# Side-chain choices in a nanobody against a bacterial TIM barrel

The starting design is a nanobody modelled with all three CDRs and part of its framework against the loops of a bacterial xylose isomerase-like TIM barrel domain-containing protein. All structures and binding outcomes here are computed, and none has been measured.

Target sequence: MNQYPFRLGTTSYIIPAEILPNVRYLAGKVQDVELVLFEVEEGSGNLPNSKQIAELCNIAADNDLTYTVHLPLDLRLADDGSPLHTSLEKAKRVIDCTRELDPWAYVLHLDGKSVRGGAVTKVMRHWQDNAVRSLEIVGRWAGDLKKLAVENIEGYPLNFYEPVLEQIAVSRAVDIGHLWLDHNDPVAYLRKALPRTSVIHIHGIDGRDHKSLAHVPAEKLHAVFDELVRAKYQGVLTIEVFSEDDFLTSCAAIKAIMKEKTFFPA

Starting nanobody: QVQLQESGGGLVQAGGSLRLSCAASGSISSMDVMTWYRQAPGKQREWVATMIGDRVLKYASSVEGRFTLSRDNAKNTVYLQMNSLKPEDTAVYYCNLERSSGEYWGQGTQVTVSS

Predicted structure:
Amino acid sequence: MNQYPFRLGTTSYIIPAEILPNVRYLAGKVQDVELVLFEVEEGSGNLPNSKQIAELCNIAADNDLTYTVHLPLDLRLADDGSPLHTSLEKAKRVIDCTRELDPWAYVLHLDGKSVRGGAVTKVMRHWQDNAVRSLEIVGRWAGDLKKLAVENIEGYPLNFYEPVLEQIAVSRAVDIGHLWLDHNDPVAYLRKALPRTSVIHIHGIDGRDHKSLAHVPAEKLHAVFDELVRAKYQGVLTIEVFSEDDFLTSCAAIKAIMKEKTFFPA
Amino acid sequence: QVQLQESGGGLVQAGGSLRLSCAASGSISSMDVMTWYRQAPGKQREWVATMIGDRVLKYASSVEGRFTLSRDNAKNTVYLQMNSLKPEDTAVYYCNLERSSGEYWGQGTQVTVSS
């Protein structure tokens, strides 16, 4: 049921239910589901147990479905340079929990808050070295560096992560919705990023982010999808929304845009 | 950085209602996880309810059917409507925001349910 050269996906929270009913609803409608996972105190989060993981595996096998996983916290080392930081502890638990699903990618952010506004060269280099170290640690847990997809986030310079990505062979995640929100050109960004990109996040803005693509002017959608077709992108494209109406209207918007283009389905 | 401020606590008779607010100093993202906890004197902190985006994900079994979690994004505020209050609901109630950049806690608001 793959209509496009890429794997269409959305979040695990499209209908007002927990993860597993959402995945059952989405099976046969998409090729990837982004598992939105979190931990709260007293073990009250939504990490799937082993029985739920087994069922998610069965749904994936029966429906040509993959999962992506967004790591919960921006990665960093502790202040003393050790790996004993909550971001790494939570990443490990999420990776261990989801390993059996063989995720398409682990999408993550790097914590650059201390230096994103600028820093002297020595401080910036130190941050970059620690970011590489963090990625090496998480990559060992994931079993493959290419499974890690480093995402651009709003409020950072567009090329902020490039020195890190030059030092370690991880993948990229590209968030188009946040590029639009920051008034940046997503096509120019994609031309540089796509060769390493395994996940694209896309969503519209209607007062806030993560709304239907129906709110995006058609010419902006065409520009992005023209570039995905030109580059023959075959990764995951996630409609990152959280309601059935936003999902369905976004699917309709993509269908309308893509029927005007020449491509080979994946 | 996000700062959280709870309000709306107070003294109420059993069977009564209160509405707690948790106001954030900045925008709350659709990817933010907002959680209410409570802590009674001498007890461990207890999870109450969690939402992400506009979706309530789960209520603790002890409050389900009585408490309702909601969100007003224009005011950057999460609400906990507490109905049919019982003396065992007496606690300091805390809101928590978890986002990729970190975890943030409010100072708490006291709820006292008299019998």
């Amino acid at each position: 049921m793959n209509q496009y050269p890429f794997r269409l996906g959305t979040t695990s929270y499209i209908i007002p239910a927990e993860i597993l009913p959402n995945v059952r609803y989405l099976a046969g409608k998409v090729q990837d589901v982004e598992l939105v996972l979190f931990e709260v105190e007293e073990g009250s989060g939504n990490l799937p147990n082993s029985k739920q993981i087994a069922e998610l595996c069965n749904i994936a096998a029966d429906n040509d479905l993959t999962y992506t996983v967004h790591l919960p916290l921006d990665l960093r080392l502790a202040d003393d340079g050790s790996p004993l930081h909550t971001s790494l502890e939570k990443a490990k638990r999420v990776i261990d929990c989801t390993r059996e699903l063989d995720p398409w990618a682990y999408v993550l952010h790097l914590d650059g808050k201390s230096v994103r506004g600028g820093a002297v060269t020595k401080v910036m280099r130190h941050w970059q070295d620690n970011a590489v170290r963090s990625l090496e640690i998480v990559g060992r847990w994931a079993g493959d560096l290419k499974k890690l997809a480093v995402e651009n986030i709003e409020g950072y310079p567009l090329n902020f992560y490039e020195p890190v990505l030059e030092q370690i062979a991880v993948s990229r995640a590209v968030d188009i919705g946040h590029l639009w929100l920051d008034h940046n050109d997503p096509v120019a960004y994609l031309r540089k990023a796509l060769p390493r990109t395994s996940v694209i996040h896309i969503h519209g803005i209607d007062g806030r982010d993560h709304k239907s693509l129906a709110h995006v002017p058609a010419e902006k959608l065409h520009a992005v999808f023209d570039e995905l077709v030109r580059a023959k992108y075959q990764g995951v494209l996630t409609i990152e929304v959280f309601s059935e109406d936003d999902f369905l209207t976004s699917c309709a918007a993509i269908k309308a845009i893509m029927k005007e283009k020449t491509f080979f389905p994946a | 950085q996000v700062q959280l401020q709870e309000s709306g606590g107070g003294l109420v008779q059993a069977g009564g209602s209160l509405r707690l607010s948790c106001a954030a100093s900045g925008s709350i993202s659709s990817m933010d996880v907002m959680t209410w906890y409570r802590q009674a004197p001498g007890k461990q902190r207890e999870w109450v309810a969690t939402m992400i985006g506009d979706r309530v994900l789960k209520y603790a079994s002890s409050v389900e059917g009585r408490f309702t979690l909601s969100r007003d994004n224009a005011k950057n505020t999460v609400y906990l409507q507490m109905n049919s209050l019982k003396p065992e609901d007496t606690a300091v109630y805390y809101c928590n925001l978890e986002r990729s950049s970190g975890e943030y806690w409010g100072q708490g608001t006291q709820v006292t349910v008299s019998s």

Numbering runs sequentially along each chain rather than by an antibody scheme, and every replacement is in the binder. CDR1 and CDR2 cover a hydrophobic patch formed by target Y13, V36, F38 and F242. CDR3 makes polar contacts with target D74, K90 and H109, while the framework meets target E41 and S44. Each mutant is compared with the baseline, the best design so far.

## Polar contacts and the hydrophobic patch

S101L yields a binder predicted to grip the target less firmly than the starting baseline. Binder S101, in CDR3, only grazes target D74 and K113. Leucine may be a poor match for those charged neighbours, but the mutant has no reliable pose to confirm it.

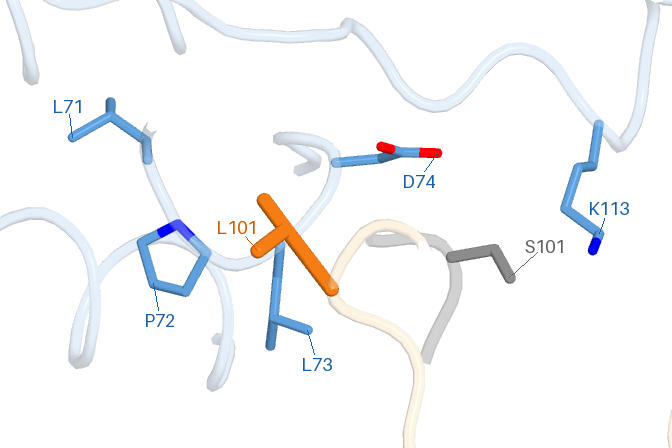
S101L overlaid on the earlier pose, with the old side chain gray, the new one orange, and target L71, P72, L73, D74 and K113 blue. Throughout, dashed lines are the polar contacts of just the one model drawn; a bond that most other predictions lack is treated as absent in the text.

There is reason to expect that I52T makes binding weaker. Binder I52, in CDR2, rests against target V36. The mutant cannot be placed with confidence, though a smaller, more polar threonine would plausibly cover this greasy spot less well.

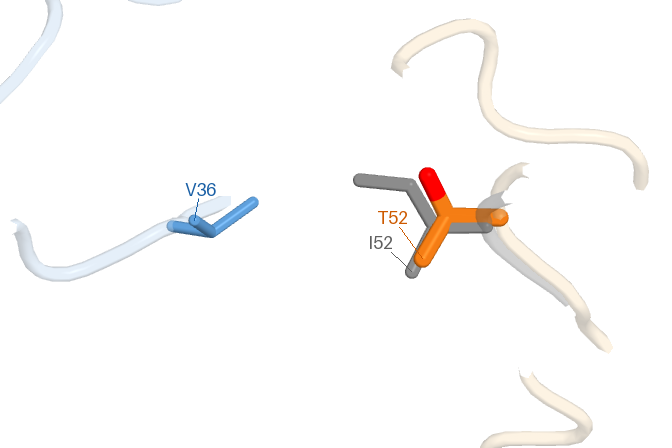
I52T overlaid on the earlier pose, beside target V36.

If D54N is made, the nanobody is predicted to bind worse. Binder D54, in CDR2, forms a salt bridge with target R208. Asparagine keeps the size but removes the charge, which is the likely cost, although the mutant's pose is uncertain.

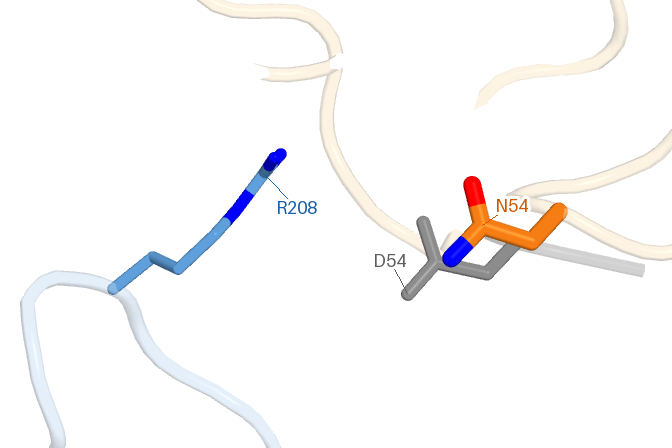
D54N beside target R208.

R55E with S100Y gives a looser predicted grip than the baseline. Binder R55, in CDR2, hydrogen-bonds to the backbone of target I14 and F242 and leans on P16. Binder S100, in CDR3, hydrogen-bonds to target D74 and H109. Either the charge reversal or the bulky ring could be responsible, and no dependable pose emerges.

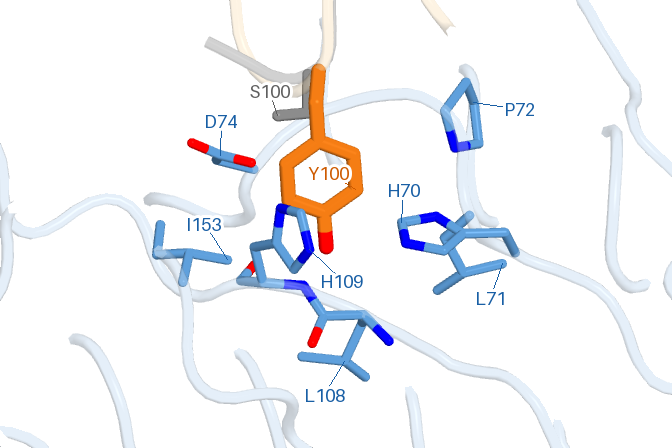
S100Y overlaid on the earlier pose, among target residues including P72, D74 and H109.

Expect I52F to strengthen binding, which makes this mutant the new baseline. Where isoleucine touches only target V36, phenylalanine also reaches Y13 and F38, so the ring probably fills the aromatic patch more fully. Elsewhere, binder S101 gains a backbone hydrogen bond to target K113, and binder S30 loses its bond to target R208.

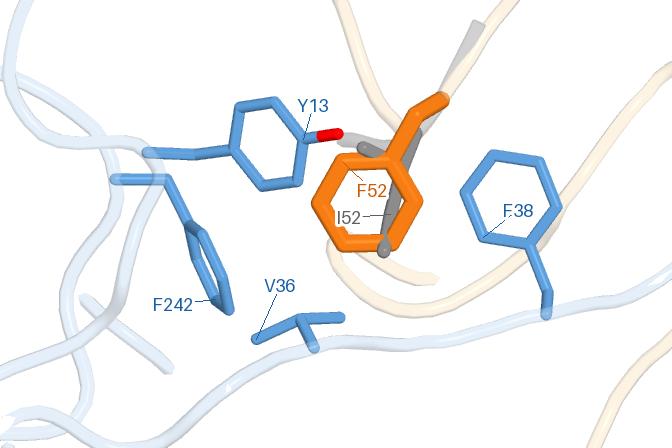
I52F with target Y13, V36, F38 and F242.

## Around target F38 and L73

If V33W and S100D are made together, predicted binding is far worse. Binder V33, in CDR1, sits against target F38, where tryptophan may be too large. Aspartate at binder position 100 would put a negative charge beside target D74, the serine's hydrogen-bond partner. With no trustworthy pose and both replacements present, the blame cannot be divided.

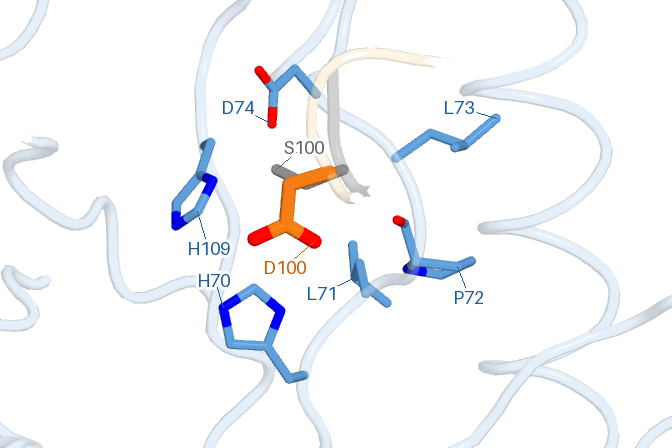
S100D overlaid on the earlier pose, near target L73, D74 and H109.

F52I with E98W yields a binder modelled to hold on far less firmly. Back as isoleucine, binder position 52 keeps target Y13 and F38 but loses V36. In CDR3, tryptophan gives up the salt bridge to target K90, keeps L73 and adds F38, V40 and P72. Undoing the favorable phenylalanine probably explains part of the drop, and the tryptophan's broader contact does not rescue it.

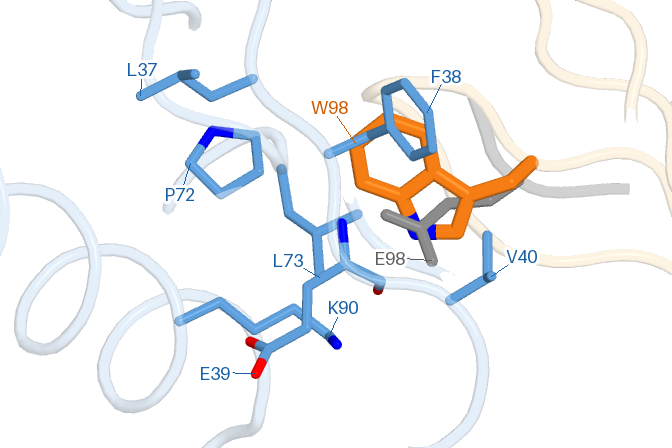
E98W with target F38, V40, P72, L73 and K90.

There is reason to expect stronger binding from R55F, and it joins the baseline. Arginine's hydrogen bond to the backbone of target F242 gives way to ring packing against Y13 and F242, suggesting that this edge of the patch prefers a nonpolar partner. Binder K58 also picks up contact with target S44 and a hydrogen bond to the G45 backbone.

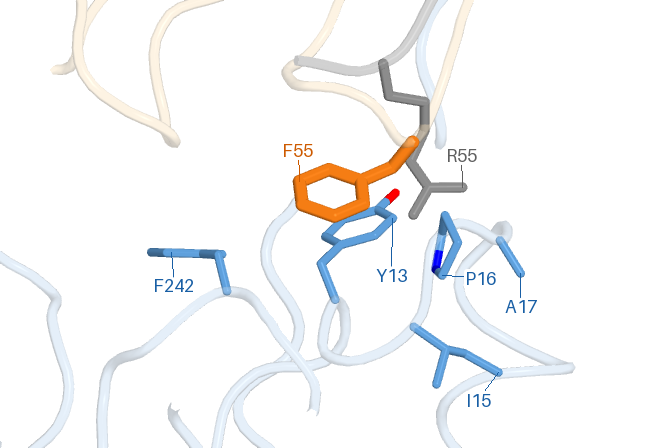
R55F, with the old binder overlaid on the new pose, near target Y13, I15, P16 and F242.

With R99P, the nanobody is predicted to bind far worse. Binder R99 only brushes target P72 and L73, and proline still brushes L73, while binder K58 loses contact with target S44. These small changes do not explain so large a drop. Proline may restrict the CDR3 backbone unfavorably.

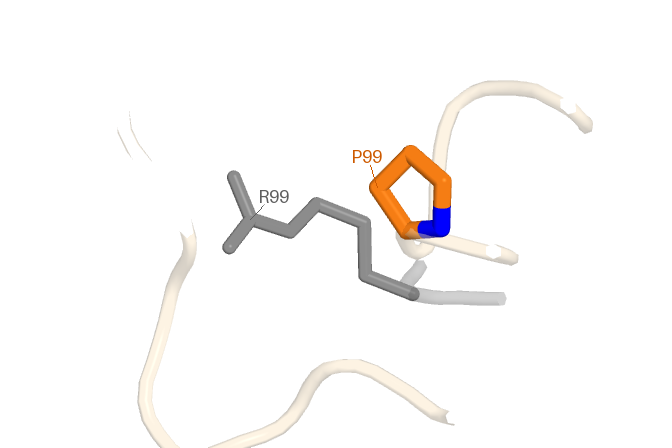
R99P, with no target residue close enough to be drawn.

## CDR2 and the neighbouring loops

F52V gives a binder computed to grip less firmly than the baseline. Valine keeps target F38 but no longer reaches Y13 or V36, presumably leaving the patch underfilled. Binder K58 also loses its bond to target G45. New contacts from binder V56 to target F38 and from binder N73 to target R208 apparently do not compensate.

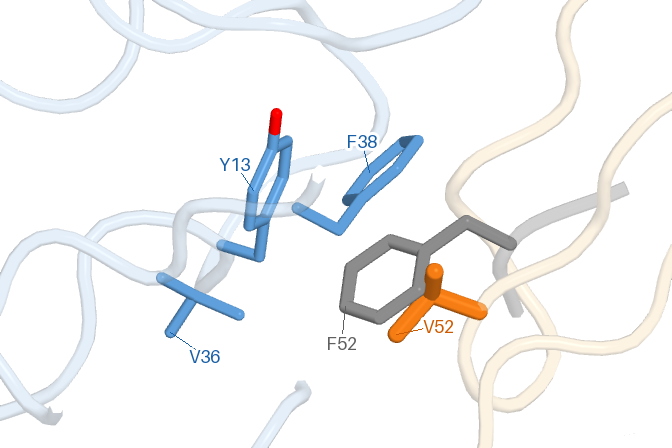
F52V with target Y13, V36 and F38.

G53V with K58R is expected to make binding stronger, and both are carried forward. Binder G53 has no steady contact, whereas valine lies against target Y13 and F242. Arginine keeps the lysine's contacts and adds a salt bridge to target E18, packing on F38 and a hydrogen bond to the S44 backbone. Either replacement could supply the gain.

The surroundings adjust too. Binder F55 trades target F242 for I15, binder V56 meets target F38, and target E41 loses its salt bridge with binder R45 while gaining contact with binder W47.

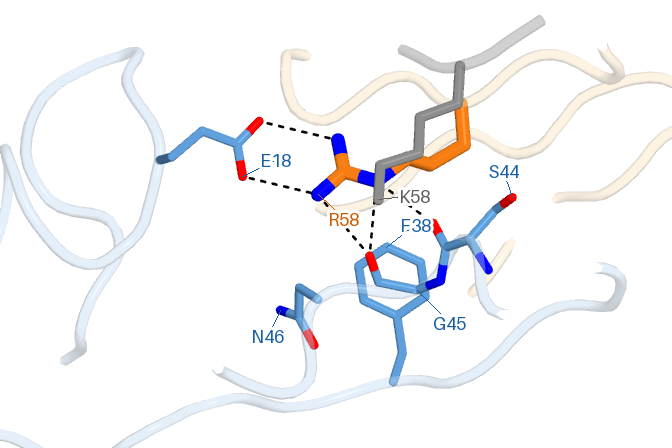
K58R with target E18, F38, S44, G45 and N46.

## The CDR3 edge and the central patch

If E98D is made, the nanobody is predicted to bind about equally well, so the baseline keeps E98. The shorter acid loses target L73 and the K90 salt bridge, and binder S100 and S101 lose their bonds to target D74 and K113. New contacts may offset this: binder M31, S61 and S101 reach target V36, E42 and R116, respectively.

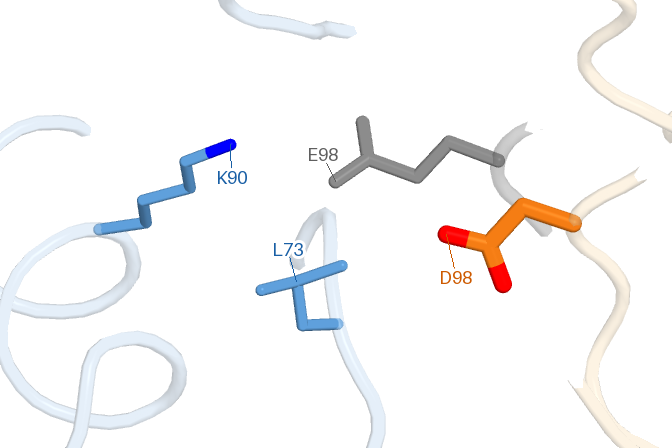
E98D with target L73 and K90.

V33L with F52V yields a firmer predicted grip and becomes the baseline. Binder L33 touches target F38, as valine did, while position 52 again keeps F38 and gives up Y13 and V36. The contacts alone do not explain the gain, especially as F52V by itself was unfavorable earlier. The larger leucine may fill vacated space, or binder V53, now covering target Y13, may make the ring dispensable.

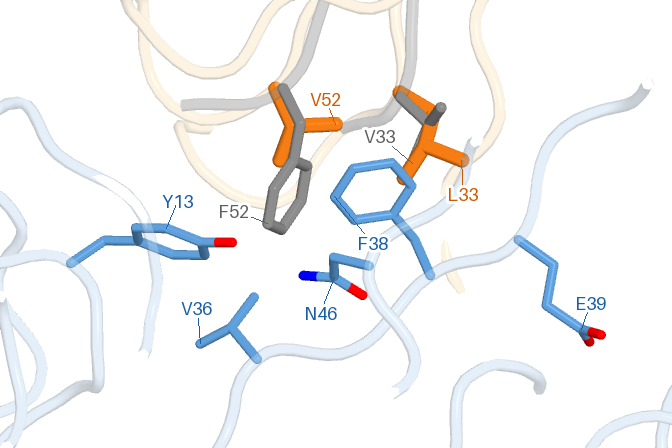
V33L and F52V with target Y13, V36, F38, E39 and N46.

There is reason to expect far weaker binding from V56P with S100P. Binder P56 still touches target Y13 and F38, but its neighbours V53 and F55 lose target Y13, and F55 also loses target I15. Binder P100 keeps a backbone bond to target D74 but lacks the serine's side-chain bonds to D74 and H109. Either proline could be distorting its loop.

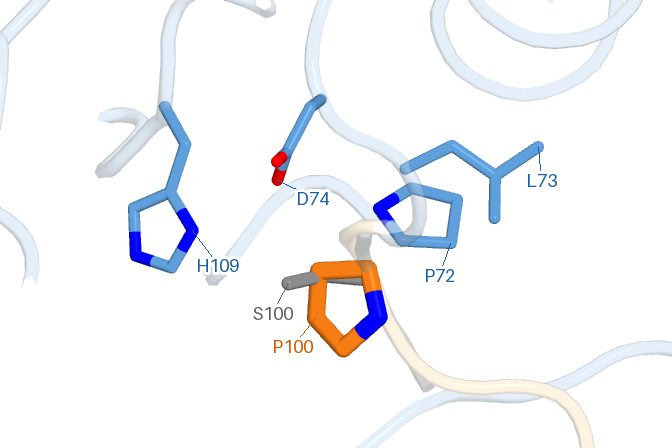
S100P with target P72, L73, D74 and H109.

## The whole interface

The best design carries V33L, I52V, G53V, R55F and K58R. It has a confidently modelled interface and is predicted to bind far better than the start.

Final nanobody: QVQLQESGGGLVQAGGSLRLSCAASGSISSMDLMTWYRQAPGKQREWVATMVVDFVLRYASSVEGRFTLSRDNAKNTVYLQMNSLKPEDTAVYYCNLERSSGEYWGQGTQVTVSS

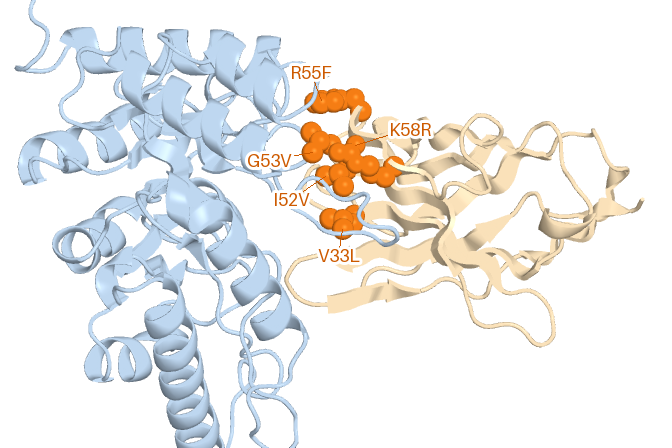
The final complex, with the target pale blue, the binder pale orange and side chains that differ from the start as orange spheres.

The predictions favor hydrophobic coverage of target Y13, V36, F38 and F242, shared among binder M31, L33, V52, V53, F55 and V56. Position 55 does better as phenylalanine than as arginine. Position 52 favors a nonpolar side chain whose best size appears to depend on its neighbours.

Around that patch, they favor an acid at binder position 54 facing target R208, and the best design has R58 reaching target E18 and a small serine at 100 beside target D74 and H109. Position 98 accepts either acid. They argue against threonine at 52, leucine at 101 and proline at 99. Tryptophan at 33 or 98, glutamate at 55, proline at 56, and tyrosine, aspartate or proline at 100 also look best avoided, though each appears only alongside another replacement.